Substitutions in a minibinder against uracil-DNA glycosylase

The starting design is an 84-residue minibinder that sits mostly against surface loops of Mycobacterium bovis uracil-DNA glycosylase. All structures and effects described here are computed rather than measured, and real binding may differ.

Target sequence: MTARPLSELVERGWAAALEPVADQVAHMGQFLRAEIAAGRRYLPAGSNVLRAFTFPFDNVRVLIVGQDPYPTPGHAVGLSFSVAPDVRPWPRSLANIFDEYTADLGYPLPSNGDLTPWAQRGVLLLNRVLTVRPSNPASHRGKGWEAVTECAIRALAARAAPLVAILWGRDASTLKPMLAAGNCVAIESPHPSPLSASRGFFGSRPFSRANELLVGMGAEPIDWRLP

Starting design: MPEIVELEVGGRTYRVDAEDIKFHVLILIFLLPASGEEEIKSIDRIIEYLERNFDEFAKNPEREKLVREIIELLKEYRRELERR

Folding the sequences together gives this model.
């Protein structure tokens, strides 16, 4: 079975940016097909696995990094932290993100957990690992997605355009060497999870701070408003 | 081979590595329904679970320190939710 070229799977700018890891993407396709053949499933749905890369590469001004897709069936949609509009209750990290969103920006609580408007407005919502076995968190770590997502992050950092990286938690902070270029600025805080949110995620104001940094670098701010 | 523990939460069975207590707790948190008063009750149930099973999780000094830290963090999170 022949691998599809990246230009058929992702947005054009991303196809070019990810070309150095095209073989690794094809290898991950083989890995997932082997999982299905062995009677195992994966999340998110196959059409959503590369969804973060379907928004324009050149439009990205903010990077938000997650670790793994949600392992609960029905939650993962291919954008870090996002769920489909009909998902209730929200995953607890997302609920904490929205509490900070309202406190930081003064907007009403969003009507649903779909973060697609952020992705459309230049926020890359990227998990480091792009698939997971249902009900088995972290099950696809070390299977090869990290090389793909590292290439993506390094490609963003190599642009001349401003980039603000929002890094939640220590695992995300290990990405700082990839973001060392002078056009990249990191905002670090504890993760929004219940295990860390009270230790500095609440009150961290990542959304307004990202906009302050973007404006200071001469870039357009993000319209963070969700319906 | 790591010991896999099966957890039943909300009618679903989840499989976690028993040696990774942090992921164990995160799974309990992510799988429990959360809204208002039920969110606080869910956190209280997780704290009680950890305290009741403390000896099983805290088999050496490193694990004991980790479990105590997790319990403290959950109590802090619970207090934060009460203020909102």
């Amino acid at each position: 079975m022949t691998a599809r070229p990246l230009s058929e799977l992702v947005e054009r700018g991303w196809a070019a940016a990810l070309e150095p890891v095209a073989d690794q993407v094809a290898h991950m396709g083989q890995f997932l097909r082997a999982e299905i053949a062995a009677g195992r499933r994966y999340l998110p749905a196959g059409s959503n696995v590369l969804r973060a890369f379907t928004f324009p590469f050149d439009n990205v001004r903010v990077l938000i990094v997650g670790q793994d897709p949600y392992p609960t069936p029905g939650h993962a949609v291919g954008l870090s932290f996002s769920v489909a509009p009909d998902v209730r209750p929200w995953p607890r990290s997302l609920a904490n993100i929205f509490d900070e969103y309202t406190a930081d920006l003064g907007y009403p609580l969003p009507s649903n957990g779909d973060l697609t408007p952020w992705a459309q407005r230049g926020v890359l919502l990227l998990n480091r690992v792009l698939t997971v076995r249902p009900s088995n968190p972290a099950s696809h770590r070390g299977k090869g997605w990290e090389a793909v997502t590292e290439c993506a992050i390094r490609a963003l950092a190599a642009r001349a355009a401003p980039l603000v990286a929002i890094l939640w938690g220590r695992d995300a902070s290990t990405l700082k060497p990839m973001l060392a270029a002078g056009n990249c600025v990191a905002i670090e805080s504890p993760h929004p999870s219940p295990l860390s949110a009270s230790r500095g995620f609440f009150g961290s104001r990542p959304f307004s701070r990202a906009n302050e940094l973007l404006v200071g670098m001469g870039a357009e701010p993000i319209d963070w408003r969700l319906p | 081979m790591p010991e896999i523990v099966e957890l039943e939460v909300g009618g679903r069975t989840y499989r976690v590595d028993a040696e990774d207590i942090k992921f164990h707790v995160l799974i309990l948190i992510f799988l429990l329904p959360a809204s208002g008063e039920e969110e606080i009750k869910s956190i209280d149930r997780i704290i009680e679970y950890l305290e009741r099973n403390f000896d099983e999780f805290a088999k050496n000094p490193e694990r004991e320190k980790l479990v105590r830290e997790i319990i403290e963090l959950l109590k802090e999170y619970r207090r934060e939710l009460e203020r909102r």

The binder's second strand pairs with the backbone of target Ser135, and its first helix lies against target Ser93, Pro137, Arg141, Pro194 and Leu195. The following loop and second helix meet target Arg92, which forms a salt bridge with binder Glu39. The third helix covers target Pro194, Leu195 and Arg199.

1. With F23Y and I29V, affinity probably rises far above that of the start. In the first helix, Tyr23 keeps the packing against target Arg141, adds Ala138 and hydrogen-bonds to Asp68. The smaller Val29 stays on target Pro194 and Leu195 but leaves Arg92. Binder Phe30 also gains backbone hydrogen bonds with target Ser93, and binder Val16 reaches target Pro137, suggesting a closer fit overall. Neither substitution can be credited alone, and both enter the working design.

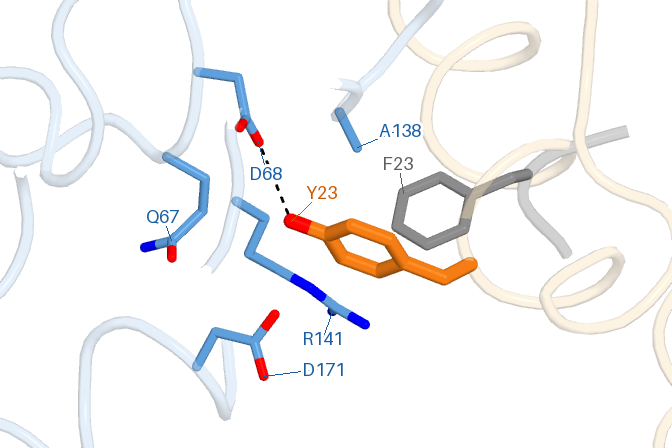
F23Y, with the old side chain gray, the new one orange, and target residues including Asp68, Ala138 and Arg141 blue. Each close-up shows one of several predicted models, with close polar atoms joined by dashes; the text follows the consensus of the predictions, so the two can differ.

2. For the R15T, L32D and A34D variant, we'd expect binding to be far weaker than the working design's. Binder Arg15 in the strand and Leu32 and Ala34 in the loop make backbone hydrogen bonds with target Ser135, Arg92 and Trp90, respectively. The variant has no reliable placement to compare. Two carboxylates may be costly to strip of water in this close-fitting loop, even beside an arginine. The substitutions are dropped.

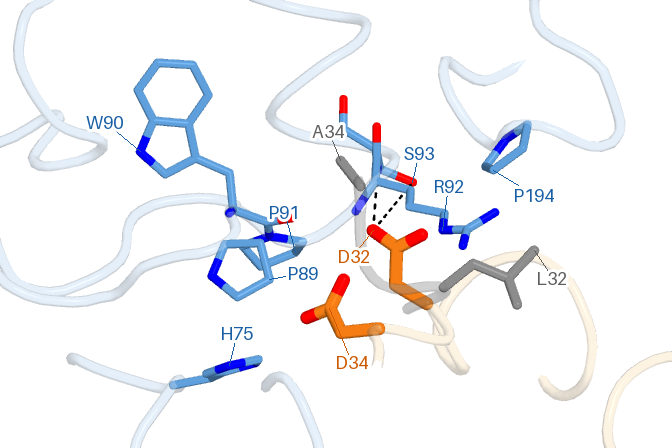
L32D and A34D near target Trp90, Pro91 and Arg92.

3. Y14N with L31I is predicted to be unfavorable for binding. On the strand, Tyr14 rests against target Pro71, Ser135 and Pro137 and hydrogen-bonds to Thr72, whereas the short Asn14 only grazes the first three. In the first helix, Ile31 keeps leucine's contact with target Pro71 and adds Tyr70. The lost ring is therefore the likelier cause, though neither change is kept.

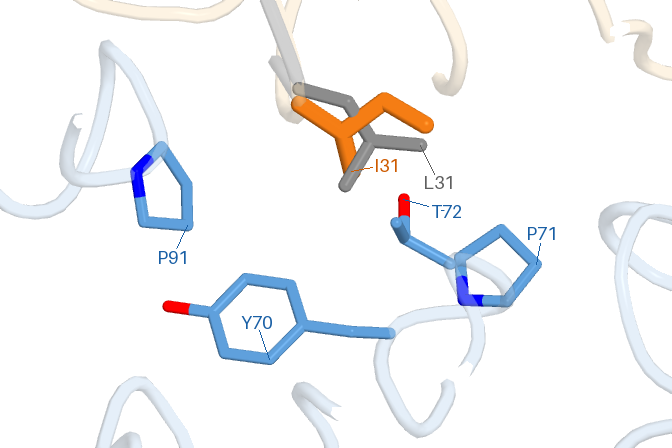
L31I beside target Tyr70 and Pro71.

4. The variant carrying L32E, L73G and Y77E has far lower predicted affinity and is set aside. No dependable pose emerges. The changes put a charge in the loop that pairs with target Arg92, remove a light third-helix contact with target Leu195 and Arg199, and replace the tyrosine bridging target Arg92 and Pro194. Glycine may also loosen the helix.

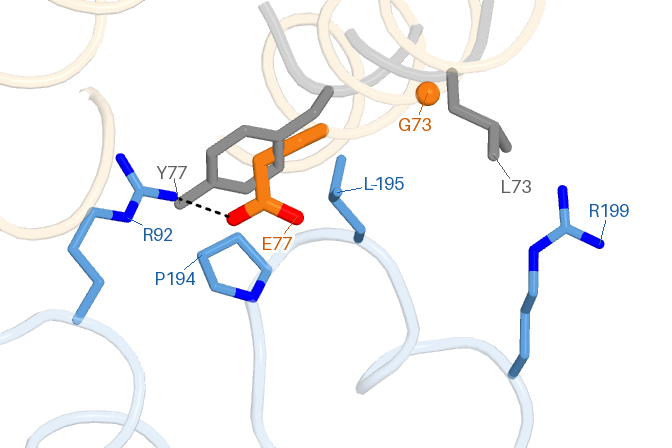
Y77E and L73G with target Arg92, Pro194, Leu195 and Arg199.

5. If R15Y and L32V are introduced, binding is expected to weaken. Both positions keep their backbone hydrogen bonds, to target Ser135 and Arg92 respectively, and Tyr15 lies against target Ser135 as well as Asn136. These contacts do not explain the decline. The working design is unchanged.

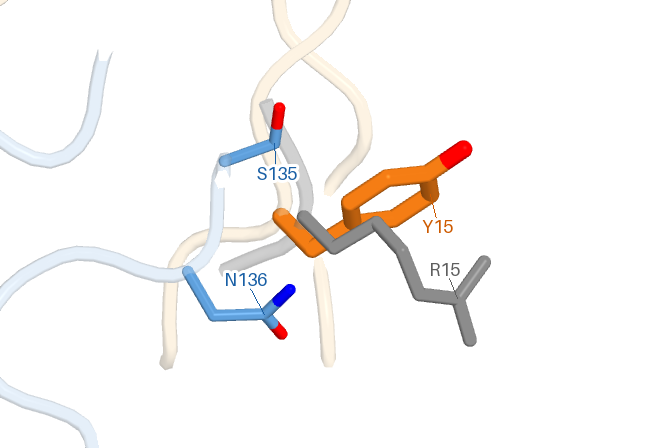
R15Y alongside target Ser135 and Asn136.

6. The Y23F, F30A and L73E variant's affinity probably exceeds the working design's. Phe23 gives up the hydrogen bond to target Asp68 but still meets Ala138 and Arg141, so the hydroxyl appears dispensable here. Ala30, late in the first helix, loses the ring's contacts with target His191 and Ser193, while its backbone now pairs with both Arg92 and Ser93 of the target. A small side chain may let the chains approach more closely. Glu73 sits more firmly on target Leu195 than leucine does. All three are carried forward, their separate contributions unknown.

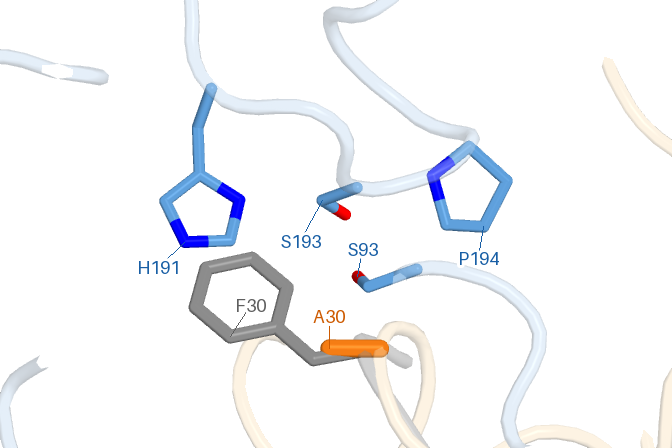
F30A among target Ser93, His191, Ser193 and Pro194.

7. For Y14K, E80M and R84M together, we'd expect weaker binding. Lys14 replaces tyrosine's broad contact with a hydrogen bond to the backbone of target Pro137. Its strand neighbors Arg12, Arg15 and Val16 lose contacts too, including the pairing with target Ser135, which suggests that the ring helps seat the strand. Near the binder's C-terminus, Glu80 skims target Ser198 and Arg84 lies near target Arg92; neither methionine finds a lasting contact. The variant is not kept.

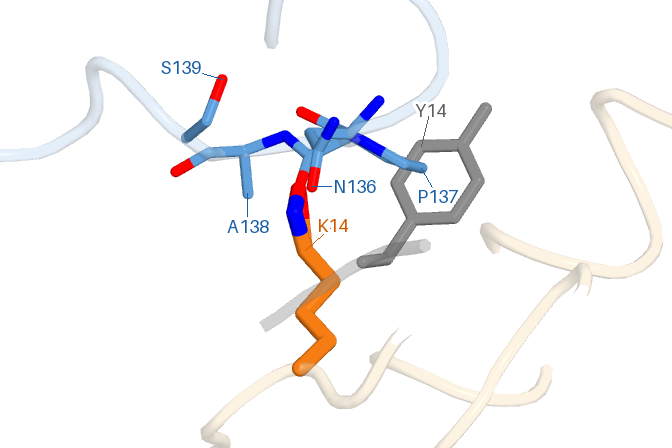
Y14K near target Asn136, Pro137 and Ala138, with the old binder laid onto the new pose.

8. L31Q with A34G is predicted to be strongly unfavorable and is dropped. Gln31 stays against target Tyr70 and Pro71 and adds a hydrogen bond to Thr72, which may not repay placing an amide on a nonpolar patch. Gly34 trades alanine's packing on target Arg92 and backbone pairing with Trp90 for a backbone hydrogen bond to Arg92, and may make the loop more flexible. Other contacts shift in both directions, with losses at target Pro71 and Pro89.

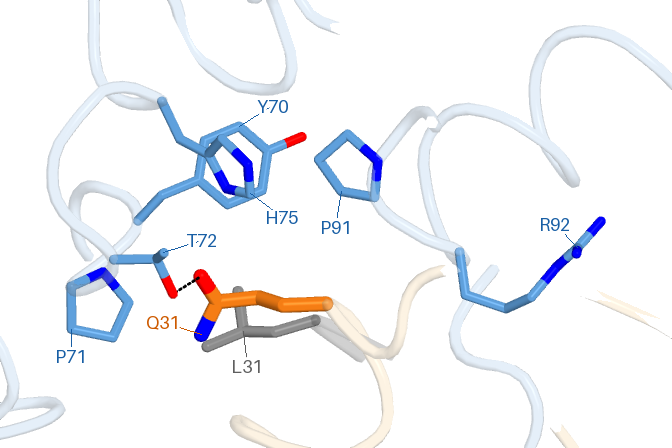
L31Q beside target Tyr70, Pro71 and Thr72.

9. With L32F and L74V, affinity probably sinks far below that of the working design, which stands. Binder Leu32 pairs with the backbone of target Arg92, and Leu74 in the third helix touches target Leu195. The variant cannot be placed with confidence. Both replacements are hydrophobic, so shape may matter at one or both sites.

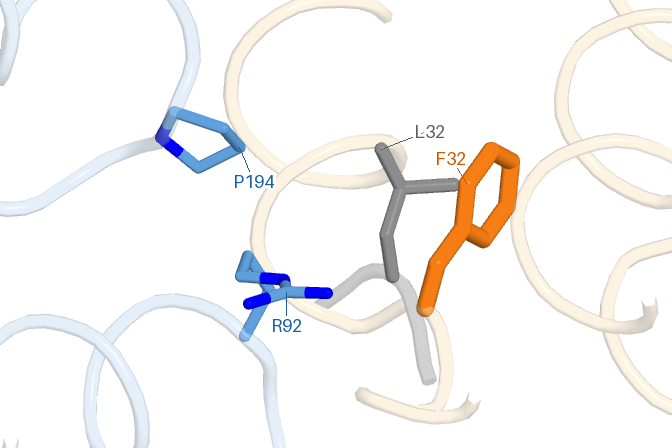
L32F with target Arg92 and Pro194.

10. If I70L is introduced, binding is expected to improve. This third-helix position only brushes target Leu195 with either side chain, but nearby binder Glu73 gains a salt bridge with target Arg199. The benefit may be indirect: leucine suits a helix better than β-branched isoleucine and could adjust how this one sits. I70L joins the working design.

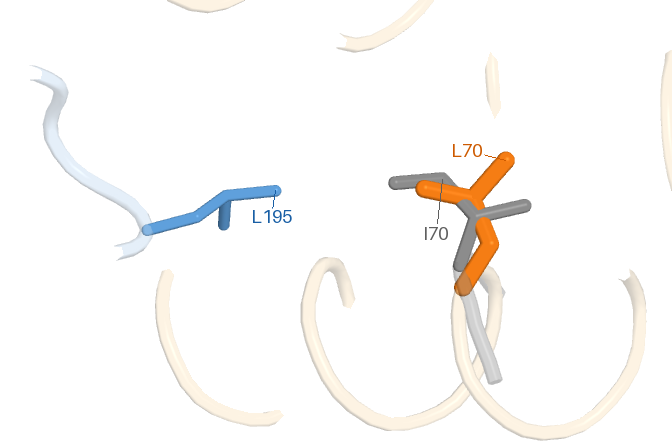
I70L near target Leu195.

11. The R84P variant's affinity probably stays level with the working design's. The binder's terminal Arg84 lies near the like charge of target Arg92, while proline makes no persistent contact. Any repulsion from this chain end seems to cost little, and Arg84 stays.

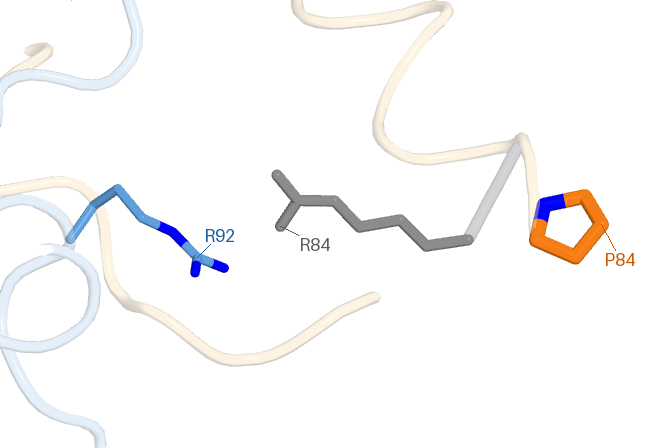
R84P and target Arg92.

12. For the R12K and R15V variant, we'd expect weaker binding. On the strand, Lys12 meets target Thr72 as arginine does. Val15 keeps the backbone bond to target Ser135 and removes a like charge near Arg133, but no longer reaches Asn136. That loss may outweigh the contacts gained nearby, although the cause is not isolated. Both arginines stay.

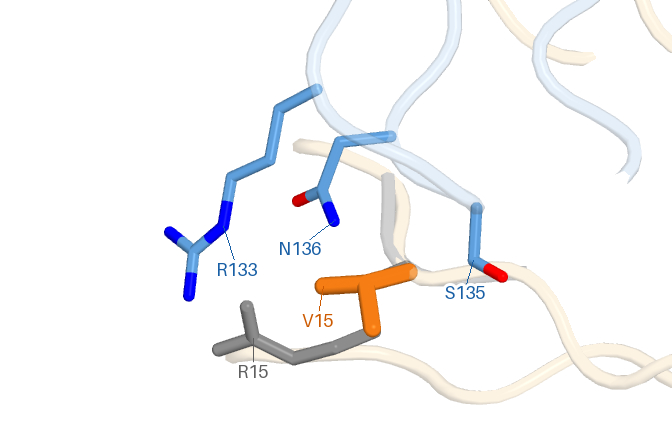
R15V with target Arg133, Ser135 and Asn136.

13. L32R alone is predicted to be highly unfavorable and is not kept. Leucine's backbone bonds to target Arg92, whereas the arginine variant has no trustworthy pose. Charge repulsion could contribute, but variants with acidic, aromatic or β-branched residues here also fare worse, albeit alongside other changes. A broader inference is that leucine's shape holds the loop in position for pairing.

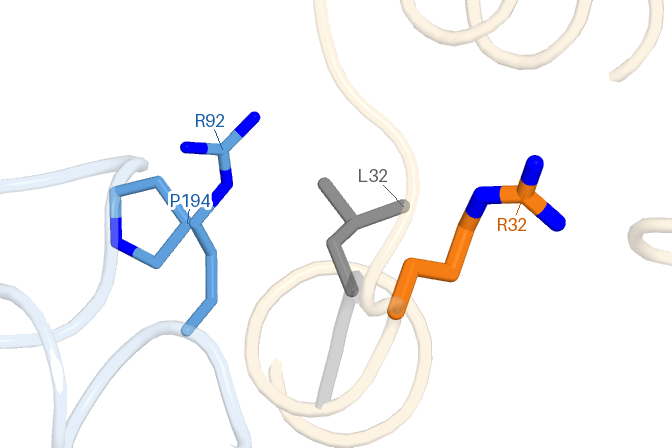
L32R near target Arg92 and Pro194.

14. The L31F, Y77R and E80D variant has far lower computed affinity and is discarded. Phe31 still meets target Tyr70 and Pro71, and Asp80, like glutamate, only skims target Ser198. Arg77 lies on target Pro194 and Leu195 but loses tyrosine's hydrogen bond to Arg92. Despite some gains elsewhere, binder Tyr14 leaves target Pro71 and Pro137, and binder Ile27 also leaves Pro137, perhaps because the larger ring at position 31 displaces them.

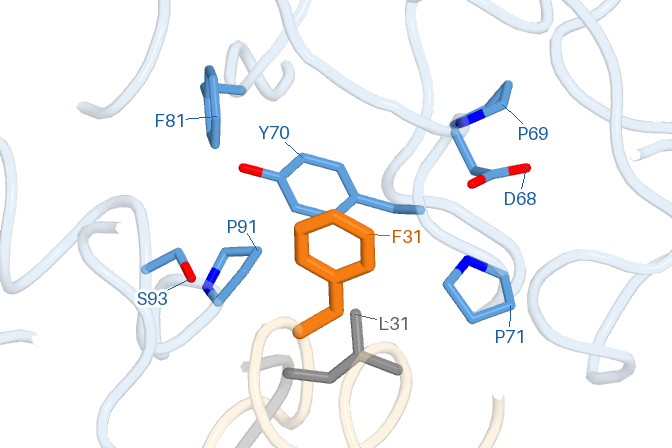
L31F among target residues including Tyr70, Pro71 and Pro91.

15. If T13E, F23Y and V29Y are introduced, binding is expected to weaken greatly, and no reliable pose remains. In the working design, Thr13 grazes target Ser135, Phe23 meets target Ala138 and Arg141, and Val29 fits against target Pro194 and Leu195. Since Tyr23 is tolerated in variant 1, crowding at position 29 is a plausible cause, though Glu13 may contribute. None is carried forward.

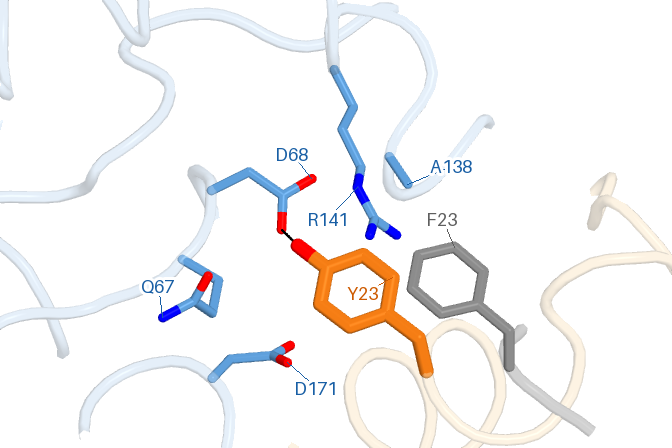
F23Y with target Asp68, Ala138 and Arg141.

The best design overall is variant 10, which differs from the start by I29V, F30A, I70L and L73E. It is predicted to bind far better than the start, with a confidently modelled interface.

Final design: MPEIVELEVGGRTYRVDAEDIKFHVLILVALLPASGEEEIKSIDRIIEYLERNFDEFAKNPEREKLVRELIEELKEYRRELERR

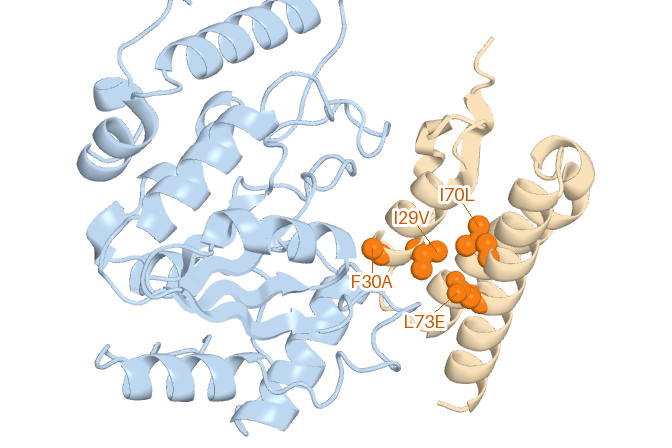
The final complex, with the target pale blue, the binder pale orange and the side chains that differ from the start as orange spheres.

The predictions favor a binder whose backbone pairs with target Trp90, Arg92 and Ser93, using alanine at positions 30 and 34 and leucine at 32. Binder Glu39 and Tyr77 also engage target Arg92. On the strand, they favor Tyr14 against target Pro71 and Pro137, and Arg15 along target Ser135 and Asn136. The first helix does best with an aromatic ring at 23 against target Arg141, a compact Val29 on target Pro194 and Leu195, and Leu31 on target Tyr70 and Pro71. In the third helix, the preference is for leucines at 70 and 74 near target Leu195, with Glu73 reaching target Arg199.

The clearest change to avoid is replacing binder Leu32. On evidence from combined substitutions, the predictions also disfavor removing the tyrosines at 14 and 77, putting a polar or bulkier residue at 31, using glycine or aspartate at 34, and placing a large ring at 29.